The target is a DUF3606 domain-containing protein from Variovorax.

Target sequence: MPQNQASSQAESIDVSSTRAVEDLARRFDATPEQIREAVKAVGSRVADVELHLKGTRSASNEQRVDSSP

Starting antibody Fv, with heavy (HC) and light (LC) chains each numbered sequentially: VH: QVQLVQSGAEVKKPGSSVKVSCKASGGSLSNYYIHWVRQAPGQGLEWMGIIATATGTIYYNQRFKGRVTITADESTSTAYMELSSLRSEDTAVYYCARSDDSISHSFVADVWGQGTLVTVSS VL: DIVMTQTPLSLSVTPGQPASISCRSSQSLLFSSGNNYLHWYLQKPGQSPQLLIYEASNRFSGVPDRFSGSGSGTDFTLKISRVEAEDVGVYYCMQTFELPFTFGQGTKLEIK

Predicted starting complex, target first:
């Protein structure tokens, strides 16, 4: 994938699609509820959702911080 | 070809703050993730946090909770890390590093800044 | 936090000989998709870290093929088939499976 940096920007999750949410949940070893919560927290870009999930997998959520103004 | 250029070395007194800049040249910060990583003299690498530059969403290593502020300014293609209440053990080289999702969705850092030495001494 | 443990911490190698570095994680870095979120870096003396291997076994662009990575789950290995003088430095493994991201303590490679 040469200059395919746009693939991360172009890949988004349609949370109204049950199939899409379930597929992403399997991909990231998460539940559909976790996918929907992530989208509410960080938007529908798949890379942003993935990063959010990496922060909520631990026993603590103290590592996760909201966007600074 | 993207390069990350960091601000110059700083000498600070305990209790003060330092703000290190990281400017993307040859490209922009759009749709990238910027890590901050530090390395005390003779020691290993320590991950401090990451910012999603498109949204400004930030995740901090809990070890720095309350002392680190990471920001990004897309208009200048510059990310910043500010460390407050400095102690002598904060003496380290501070690196910024970019993750480009085009390699994989692994958040691996593939481009690194040159590092900024921050020395904290009385 | 995931603890990353490297062995050995120091390695002295005759030029042209192989080298092998182990990295063990305190929990699996393998997603059900088959990807291992373990990466290898080299920090040459006086330089910033540079990416060698991503996702356990993929060589980053421009990295010589004498470097290879293997392993899965909790046990990973970086191999250099024939060590050259330019390979001197400290090797780090890094996990990006969960936040906070963490590094191993490093393996210093020296030429004998």
């Amino acid at each position: 994938m040469p200059q395919n940096q746009a693939s991360s920007q172009a890949e988004s999750i349609d949370v109204s699609s049950t199939r899409a949410v379930e597929d992403l949940a399997r991909r990231f070893d998460a539940t559909p509820e976790q996918i929907r919560e992530a989208v509410k927290a960080v938007g529908s870009r798949v890379a942003d959702v993935e990063l959010h999930l990496k922060g909520t997998r631990s026993a603590s959520n103290e590592q996760r911080v909201d966007s600074s103004p | 070809q993207v390069q990350l250029v960091q601000s110059g070395a700083e000498v600070k007194k305990p209790g003060s703050s330092v703000k290190v800049s990281c400017k993307a040249s040859g490209g922009s910060l759009s749709n990238y993730y910027i890590h901050w990583v530090r390395q005390a003299p003779g020691q290993g690498l320590e991950w401090m946090g990451i910012i999603a530059t498109a949204t400004g969403t930030i995740y901090y290593n809990q070890r720095f909770k309350g002392r680190v502020t990471i920001t990004a300014d897309e208009s200048t293609s510059t990310a910043y890390m500010e460390l407050s209440s400095l102690r002598s053990e904060d003496t380290a080289v501070y690196y910024c590093a970019r993750s480009d999702d085009s390699i994989s969705h692994s958040f691996v850092a593939d481009v690194w800044g040159q590092g900024t030495l921050v020395t904290v001494s009385s | 936090d995931i603890v990353m443990t490297q062995t050995p911490l120091s390695l002295s190698v005759t030029p042209g000989q192989p080298a092998s570095i182990s990295c063990r994680s305190s929990q699996s870095l393998l997603f059900s998709s088959g990807n291992n979120y373990l990466h290898w870096y080299l920090q040459k003396p006086g330089q910033s870290p540079q990416l060698l291997i991503y996702e356990a076994s993929n060589r980053f662009s421009g990295v010589p093929d004498r470097f290879s990575g293997s392993g899965s789950g909790t046990d990973f290995t970086l191999k250099i088939s024939r060590v050259e003088a330019e390979d001197v430095g400290v090797y780090y493994c890094m996990q990006t499976f969960e936040l906070p991201f963490t590094f191993g303590q490093g393996t210093k490679l020296e030429i004998k």

All structures and binding effects here are computed, and none has been tested experimentally.

## Step 1: HC G56N

HC G56, in CDR-H2, hydrogen bonds through its backbone to target S67. The predicted interaction with the G56N variant is essentially unaffected. The asparagine finds no lasting partner, so that bond is probably dispensable.

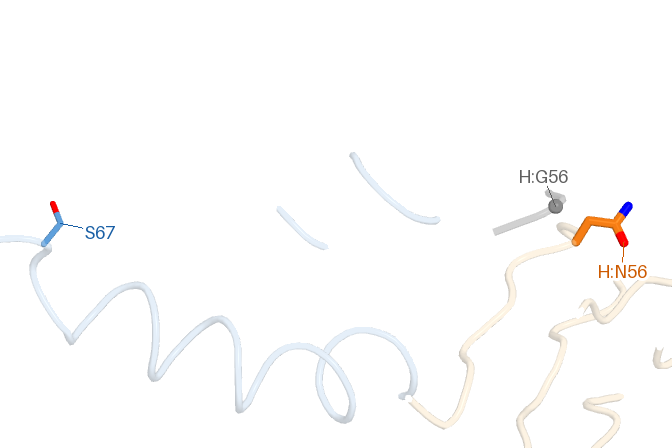
HC G56N near target S67, with the old side chain gray, the new one orange and target residues blue. Each close-up shows one of several predicted models, with close polar atoms joined by dashes; the text counts only contacts that most of the models share.

## Step 2: HC S102L, LC E98W

In the CDR3 loops, HC S102 grazes target Q5 and LC E98 rests against target S58. With both mutations installed, the modeled binder is about equivalent. The leucine only brushes target S8 and Q9, while the tryptophan lies against R57, apparently an even trade.

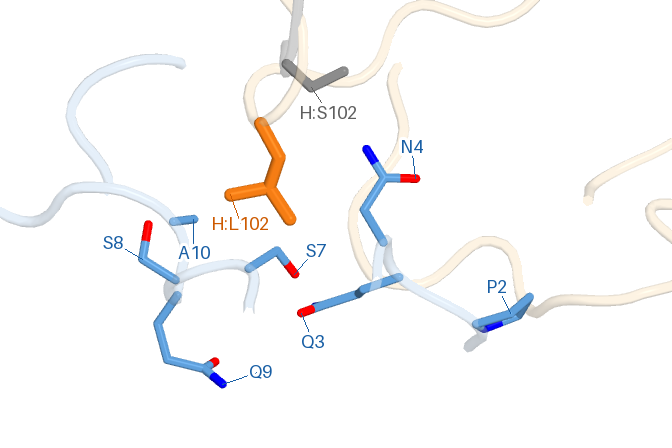
HC S102L beside the target's N-terminal stretch, including S8 and Q9.

## Step 3: HC F107L

HC F107, in CDR-H3, covers the target's helical residues A47, E50, L51 and K54. With F107L, the binder is expected to bind less tightly. The variant cannot be placed reliably, but leucine may be too small to span this patch.

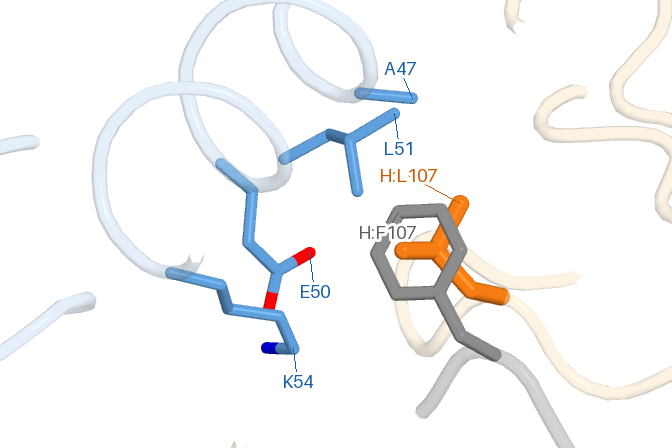
HC F107L with target A47, E50, L51 and K54.

## Step 4: HC T57A, HC F107K

HC T57 makes a backbone hydrogen bond to target S67, and HC F107 covers the helical patch. The predicted interaction with this double variant suffers. Its placement is uncertain; a lysine near target L51 and K54 is plausibly unwelcome, though T57A may contribute.

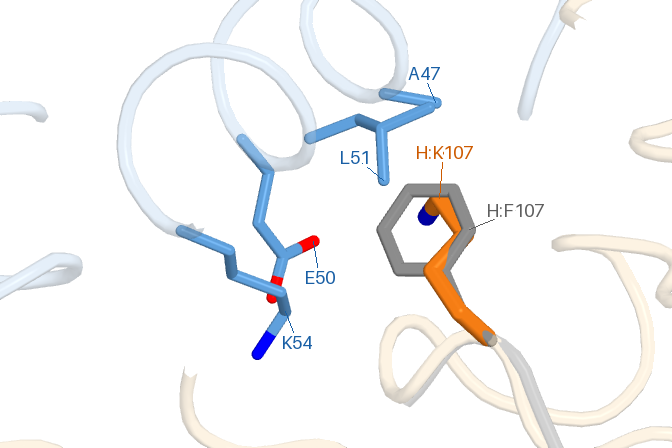
HC F107K, overlaid on the earlier pose, with target A47, E50, L51 and K54.

## Step 5: HC T55I

HC T55, in CDR-H2, only skims target V42, D48 and S67. With T55I installed, the binder is predicted to be superior and becomes the best design so far. Isoleucine settles against target V42 and D48, and LC L99 gains a backbone hydrogen bond to target S58. The larger, nonpolar side chain probably fills space that threonine leaves open.

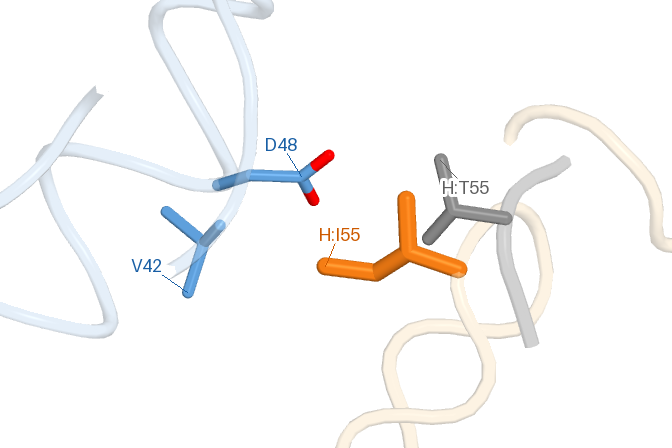
HC T55I with target V42 and D48.

## Step 6: HC Y33A, HC I58Y, LC E98D

HC Y33, in CDR-H1, lies against target A47 and L51 and hydrogen bonds to D48. HC I58 grazes target R64, and LC E98 skims target K54, R57 and S58. With these mutations, the binder is expected to bind far less tightly. No dependable pose emerges. Losing the well-connected tyrosine is the likeliest cause, but it is not isolated.

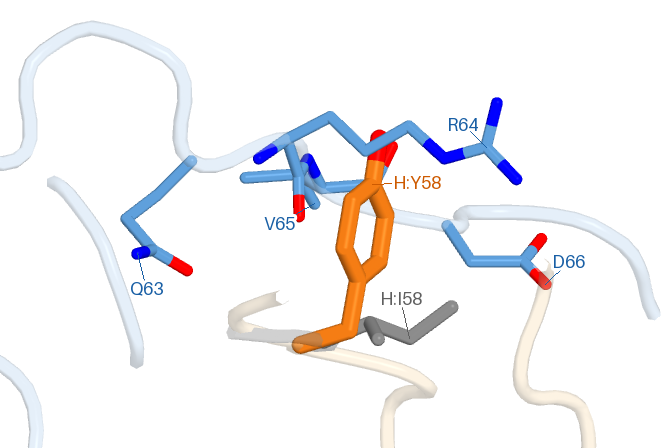
HC I58Y, overlaid on the earlier pose, with target Q63 through D66.

## Step 7: LC T96E

LC T96, in CDR-L3, hydrogen bonds through its backbone to target K54. The computed interaction with the T96E variant hardly changes. Glutamate comes near the like-charged target E50 but keeps the backbone bond, which may explain the tolerance.

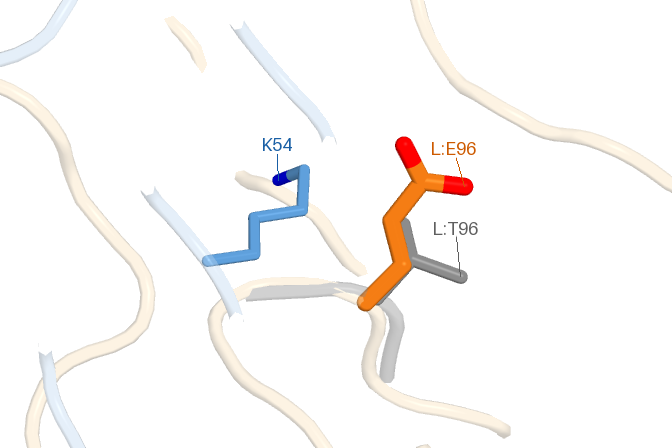
LC T96E with target K54.

## Step 8: HC D101G

HC D101, in CDR-H3, forms a salt bridge with target R45 and touches A47. With D101G installed, the binder is predicted to be comparable. Glycine keeps only a faint contact with target A47, suggesting that the bridge adds little net stability.

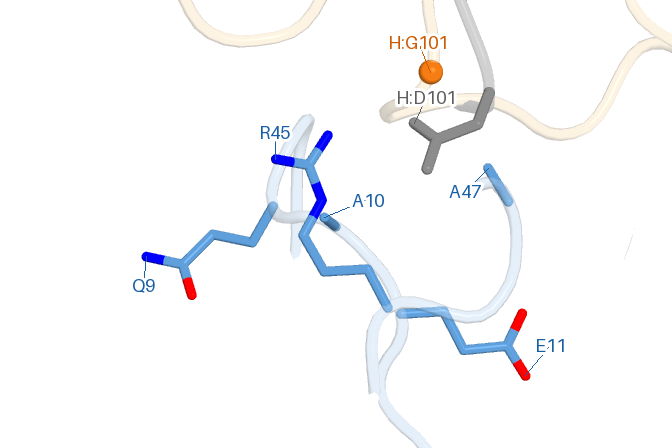
HC D101G near target R45 and A47.

## Step 9: HC N31I, HC I50V, HC F107L

HC N31 brushes target R45, HC I50 meets target L51, and HC F107 covers the helical patch. With these mutations, much weaker binding is expected. HC I31 reaches target S7 and HC V50 retains target L51, but HC L107 loses target A47 and E50. The HC D101 salt bridge also goes. F107L is unfavorable alone and probably explains part of the drop.

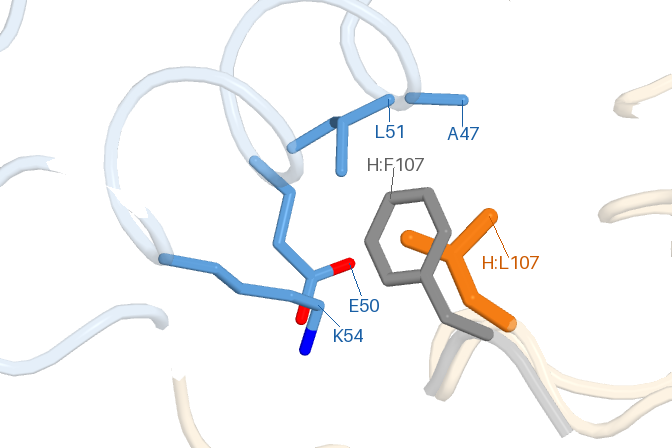
HC F107L with target A47, E50, L51 and K54.

## Step 10: LC F31L, LC F97R

LC F31, in CDR-L1, contacts target F28, D29 and R57, while LC F97, in CDR-L3, skims target K54 and R57. The predicted interaction benefits, and both mutations are carried forward.

The leucine keeps only target F28. The arginine forms a salt bridge with target D29 and a backbone hydrogen bond to K54, although it sits near the positive charges of K54 and R57. Neighboring contacts rearrange too, and neither mutation can take the credit alone.

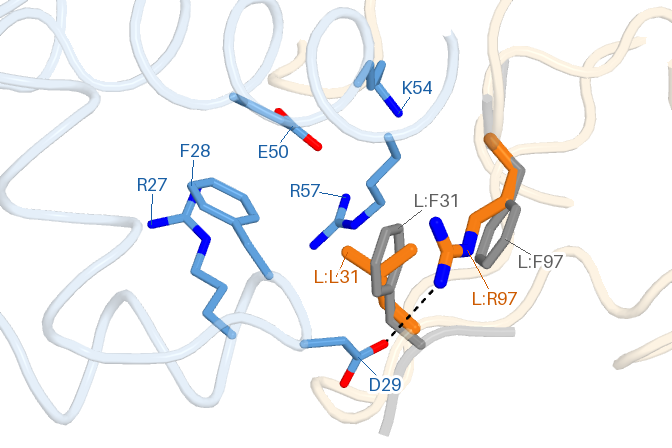
LC F31L and F97R near target F28, D29, K54 and R57, with the old binder overlaid on the new pose.

## Step 11: HC F107N, LC Y37V

HC F107 covers the helical patch, where LC Y37, in CDR-L1, hydrogen bonds to target E50. With both mutations installed, the modeled binder is inferior. The pose moves, with asparagine hydrogen bonding to target K54 and valine scarcely reaching it. New polar contacts seem a poor substitute for the aromatic rings.

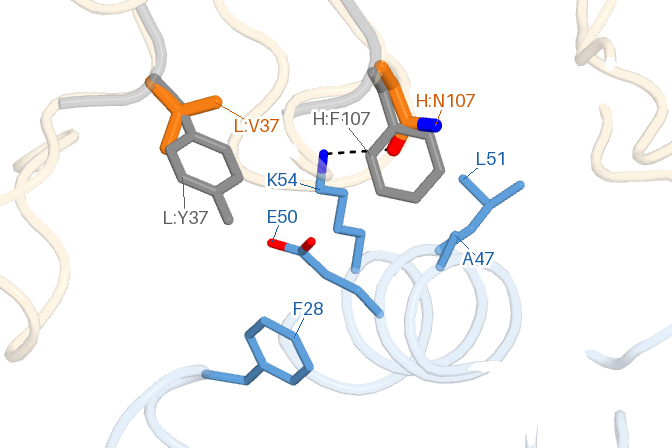
HC F107N and LC Y37V near target E50, L51 and K54.

## Step 12: LC L99S

LC L99, in CDR-L3, leans against target K54. With L99S, the binder is expected to bind far less tightly. Serine makes backbone hydrogen bonds to target K54 and S58, while HC Y33 loses its packing against target R45. The leucine's nonpolar contact, perhaps with the lysine's aliphatic stem, appears worth more than those bonds.

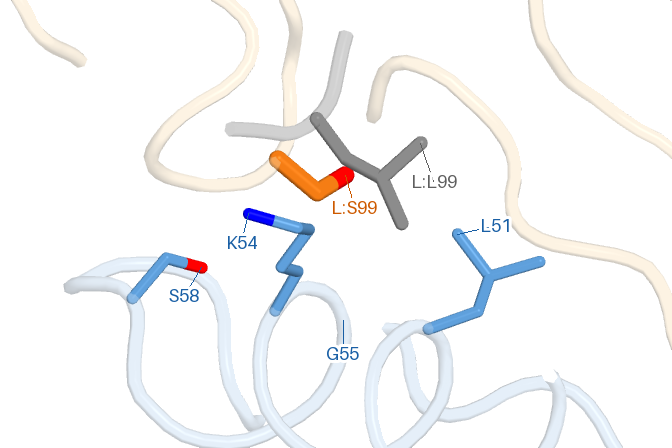
LC L99S with target L51, K54, G55 and S58.

## Step 13: HC I55H

HC I55 sits against target V42 and D48. The predicted interaction with the I55H variant suffers badly. Histidine hydrogen bonds to target D48 but loses V42, and the binder shifts. Together with the threonine comparison, this suggests a preference for nonpolar bulk here.

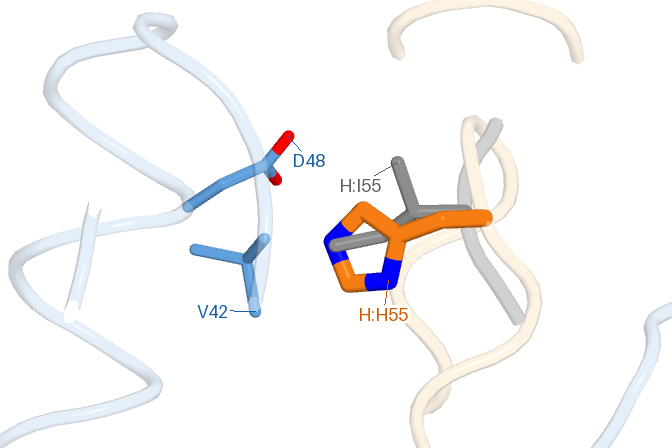
HC I55H with target V42 and D48, the old binder overlaid on the new pose.

## Step 14: HC D101E, HC S102H

HC D101 touches target A10 and A47 and pairs with R45; HC S102 grazes target S7 and S8. With both mutations installed, the binder is predicted to be roughly equivalent. Glutamate keeps the aspartate's contacts and adds a hydrogen bond to the target E11 backbone, while histidine meets S8. Contacts with this possibly flexible loop may be worth little.

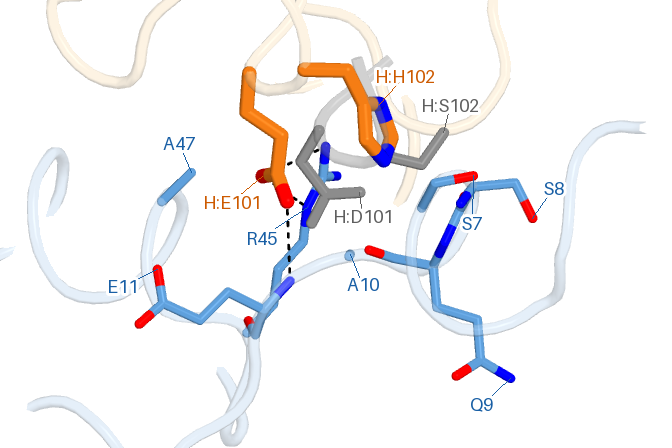
HC D101E and S102H near target S8, E11, R45 and A47.

## Step 15: HC Y59V, LC Y37F

HC Y59, in CDR-H2, lies over target L51 and G55, and LC Y37 hydrogen bonds to target E50. With these mutations, binding is expected to be much weaker. Valine retains only target L51, phenylalanine lacks the hydroxyl for the E50 bond, and LC L31 loses target F28. Either mutation could be responsible.

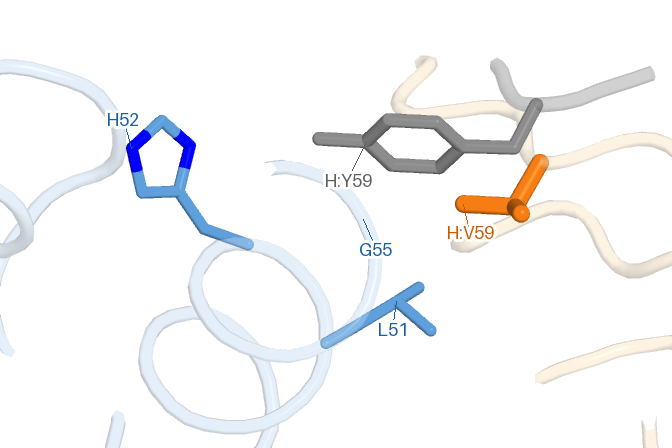
HC Y59V with target L51, H52 and G55.

## Step 16: HC F107T, LC Y37F, LC F101M

HC F107 covers the helical patch, LC Y37 bonds to target E50, and LC F101 flanks target K54. The modeled interaction with this variant suffers. In a shifted pose, threonine keeps only target K54, the E50 bond disappears, and methionine has no stable contact. Thinner coverage of the helix is a plausible shared cause.

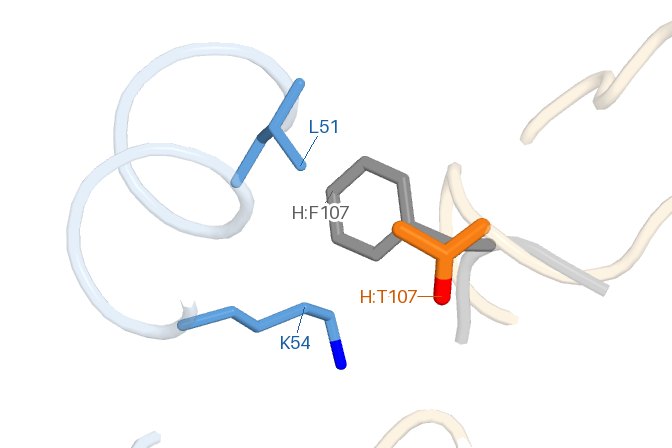
HC F107T with target L51 and K54, the old binder overlaid on the new pose.

## Step 17: HC T57K, HC H105T, LC R97F

HC T57 brushes target V42, and HC H105, in CDR-H3, skims target E11, R27 and E50. LC R97 pairs with target D29 and bonds through its backbone to K54. With these mutations installed, the binder is predicted to be superior and becomes the best design so far.

The lysine hydrogen bonds to target H52 and the threonine to R27. Phenylalanine keeps the backbone bond, shedding both the salt bridge and the like-charge crowding. HC Y33 and Y59 gain packing against target D48 and H52, respectively. Any of these changes may contribute.

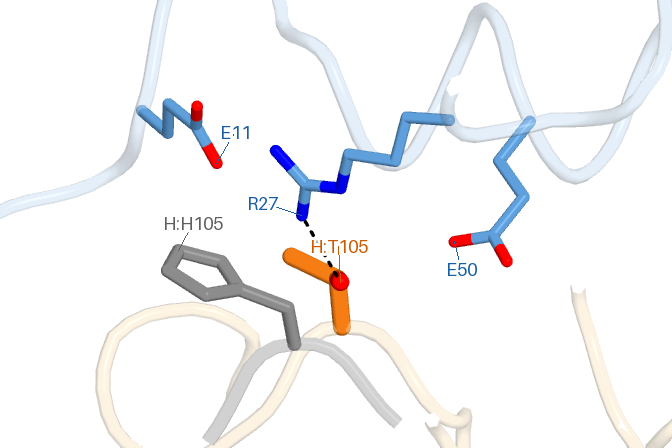
HC H105T with target E11, R27 and E50.

## Step 18: HC T105S, LC F97R

HC T105 hydrogen bonds to target R27, and the LC F97 backbone to target K54. With these mutations, the binder is expected to bind about as tightly. Both bonds survive, which probably explains the tie. The arginine again sits near target K54 and R57, now without the D29 salt bridge.

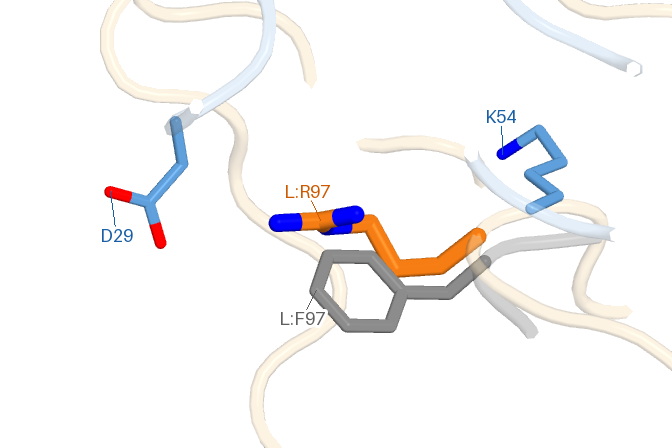
LC F97R with target D29 and K54.

## What the predictions favor

The best design overall comes from step 17. It carries HC T55I, T57K and H105T with LC F31L, and is predicted to bind far better than the start, with a confidently modeled interface.

Final sequence: VH: QVQLVQSGAEVKKPGSSVKVSCKASGGSLSNYYIHWVRQAPGQGLEWMGIIATAIGKIYYNQRFKGRVTITADESTSTAYMELSSLRSEDTAVYYCARSDDSISTSFVADVWGQGTLVTVSS VL: DIVMTQTPLSLSVTPGQPASISCRSSQSLLLSSGNNYLHWYLQKPGQSPQLLIYEASNRFSGVPDRFSGSGSGTDFTLKISRVEAEDVGVYYCMQTFELPFTFGQGTKLEIK

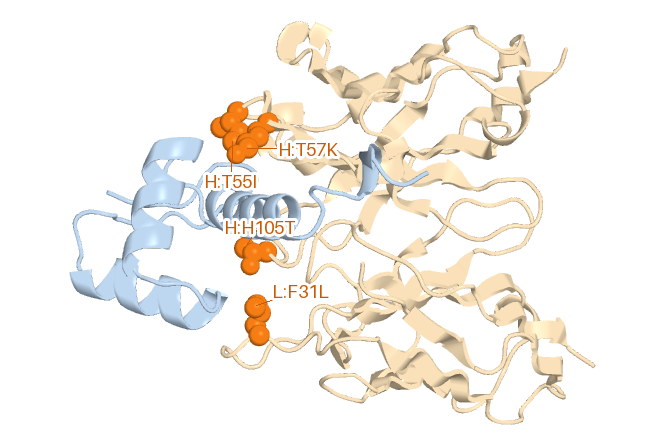
The final complex, with the target pale blue, the binder pale orange and side chains that differ from the start as orange spheres.

The predictions favor nonpolar and aromatic coverage of the target's helical surface. Single mutations give the clearest support: isoleucine at HC 55 against target V42 and D48, phenylalanine at HC 107 across target A47, E50, L51 and K54, and leucine at LC 99 against target K54.

Combined mutations suggest keeping tyrosines at HC 33, HC 59 and LC 37, facing target D48, L51 and E50, respectively. More tentatively, they favor lysine at HC 57 for target H52, a small hydroxyl side chain at HC 105 for target R27, and leucine at LC 31 for target F28. HC 56, 101 and 102 and LC 96 to 98 appear more tolerant.

The changes to avoid are those that shrink the central aromatics or replace nonpolar packing with polar groups, which weaken predicted binding even when new hydrogen bonds form.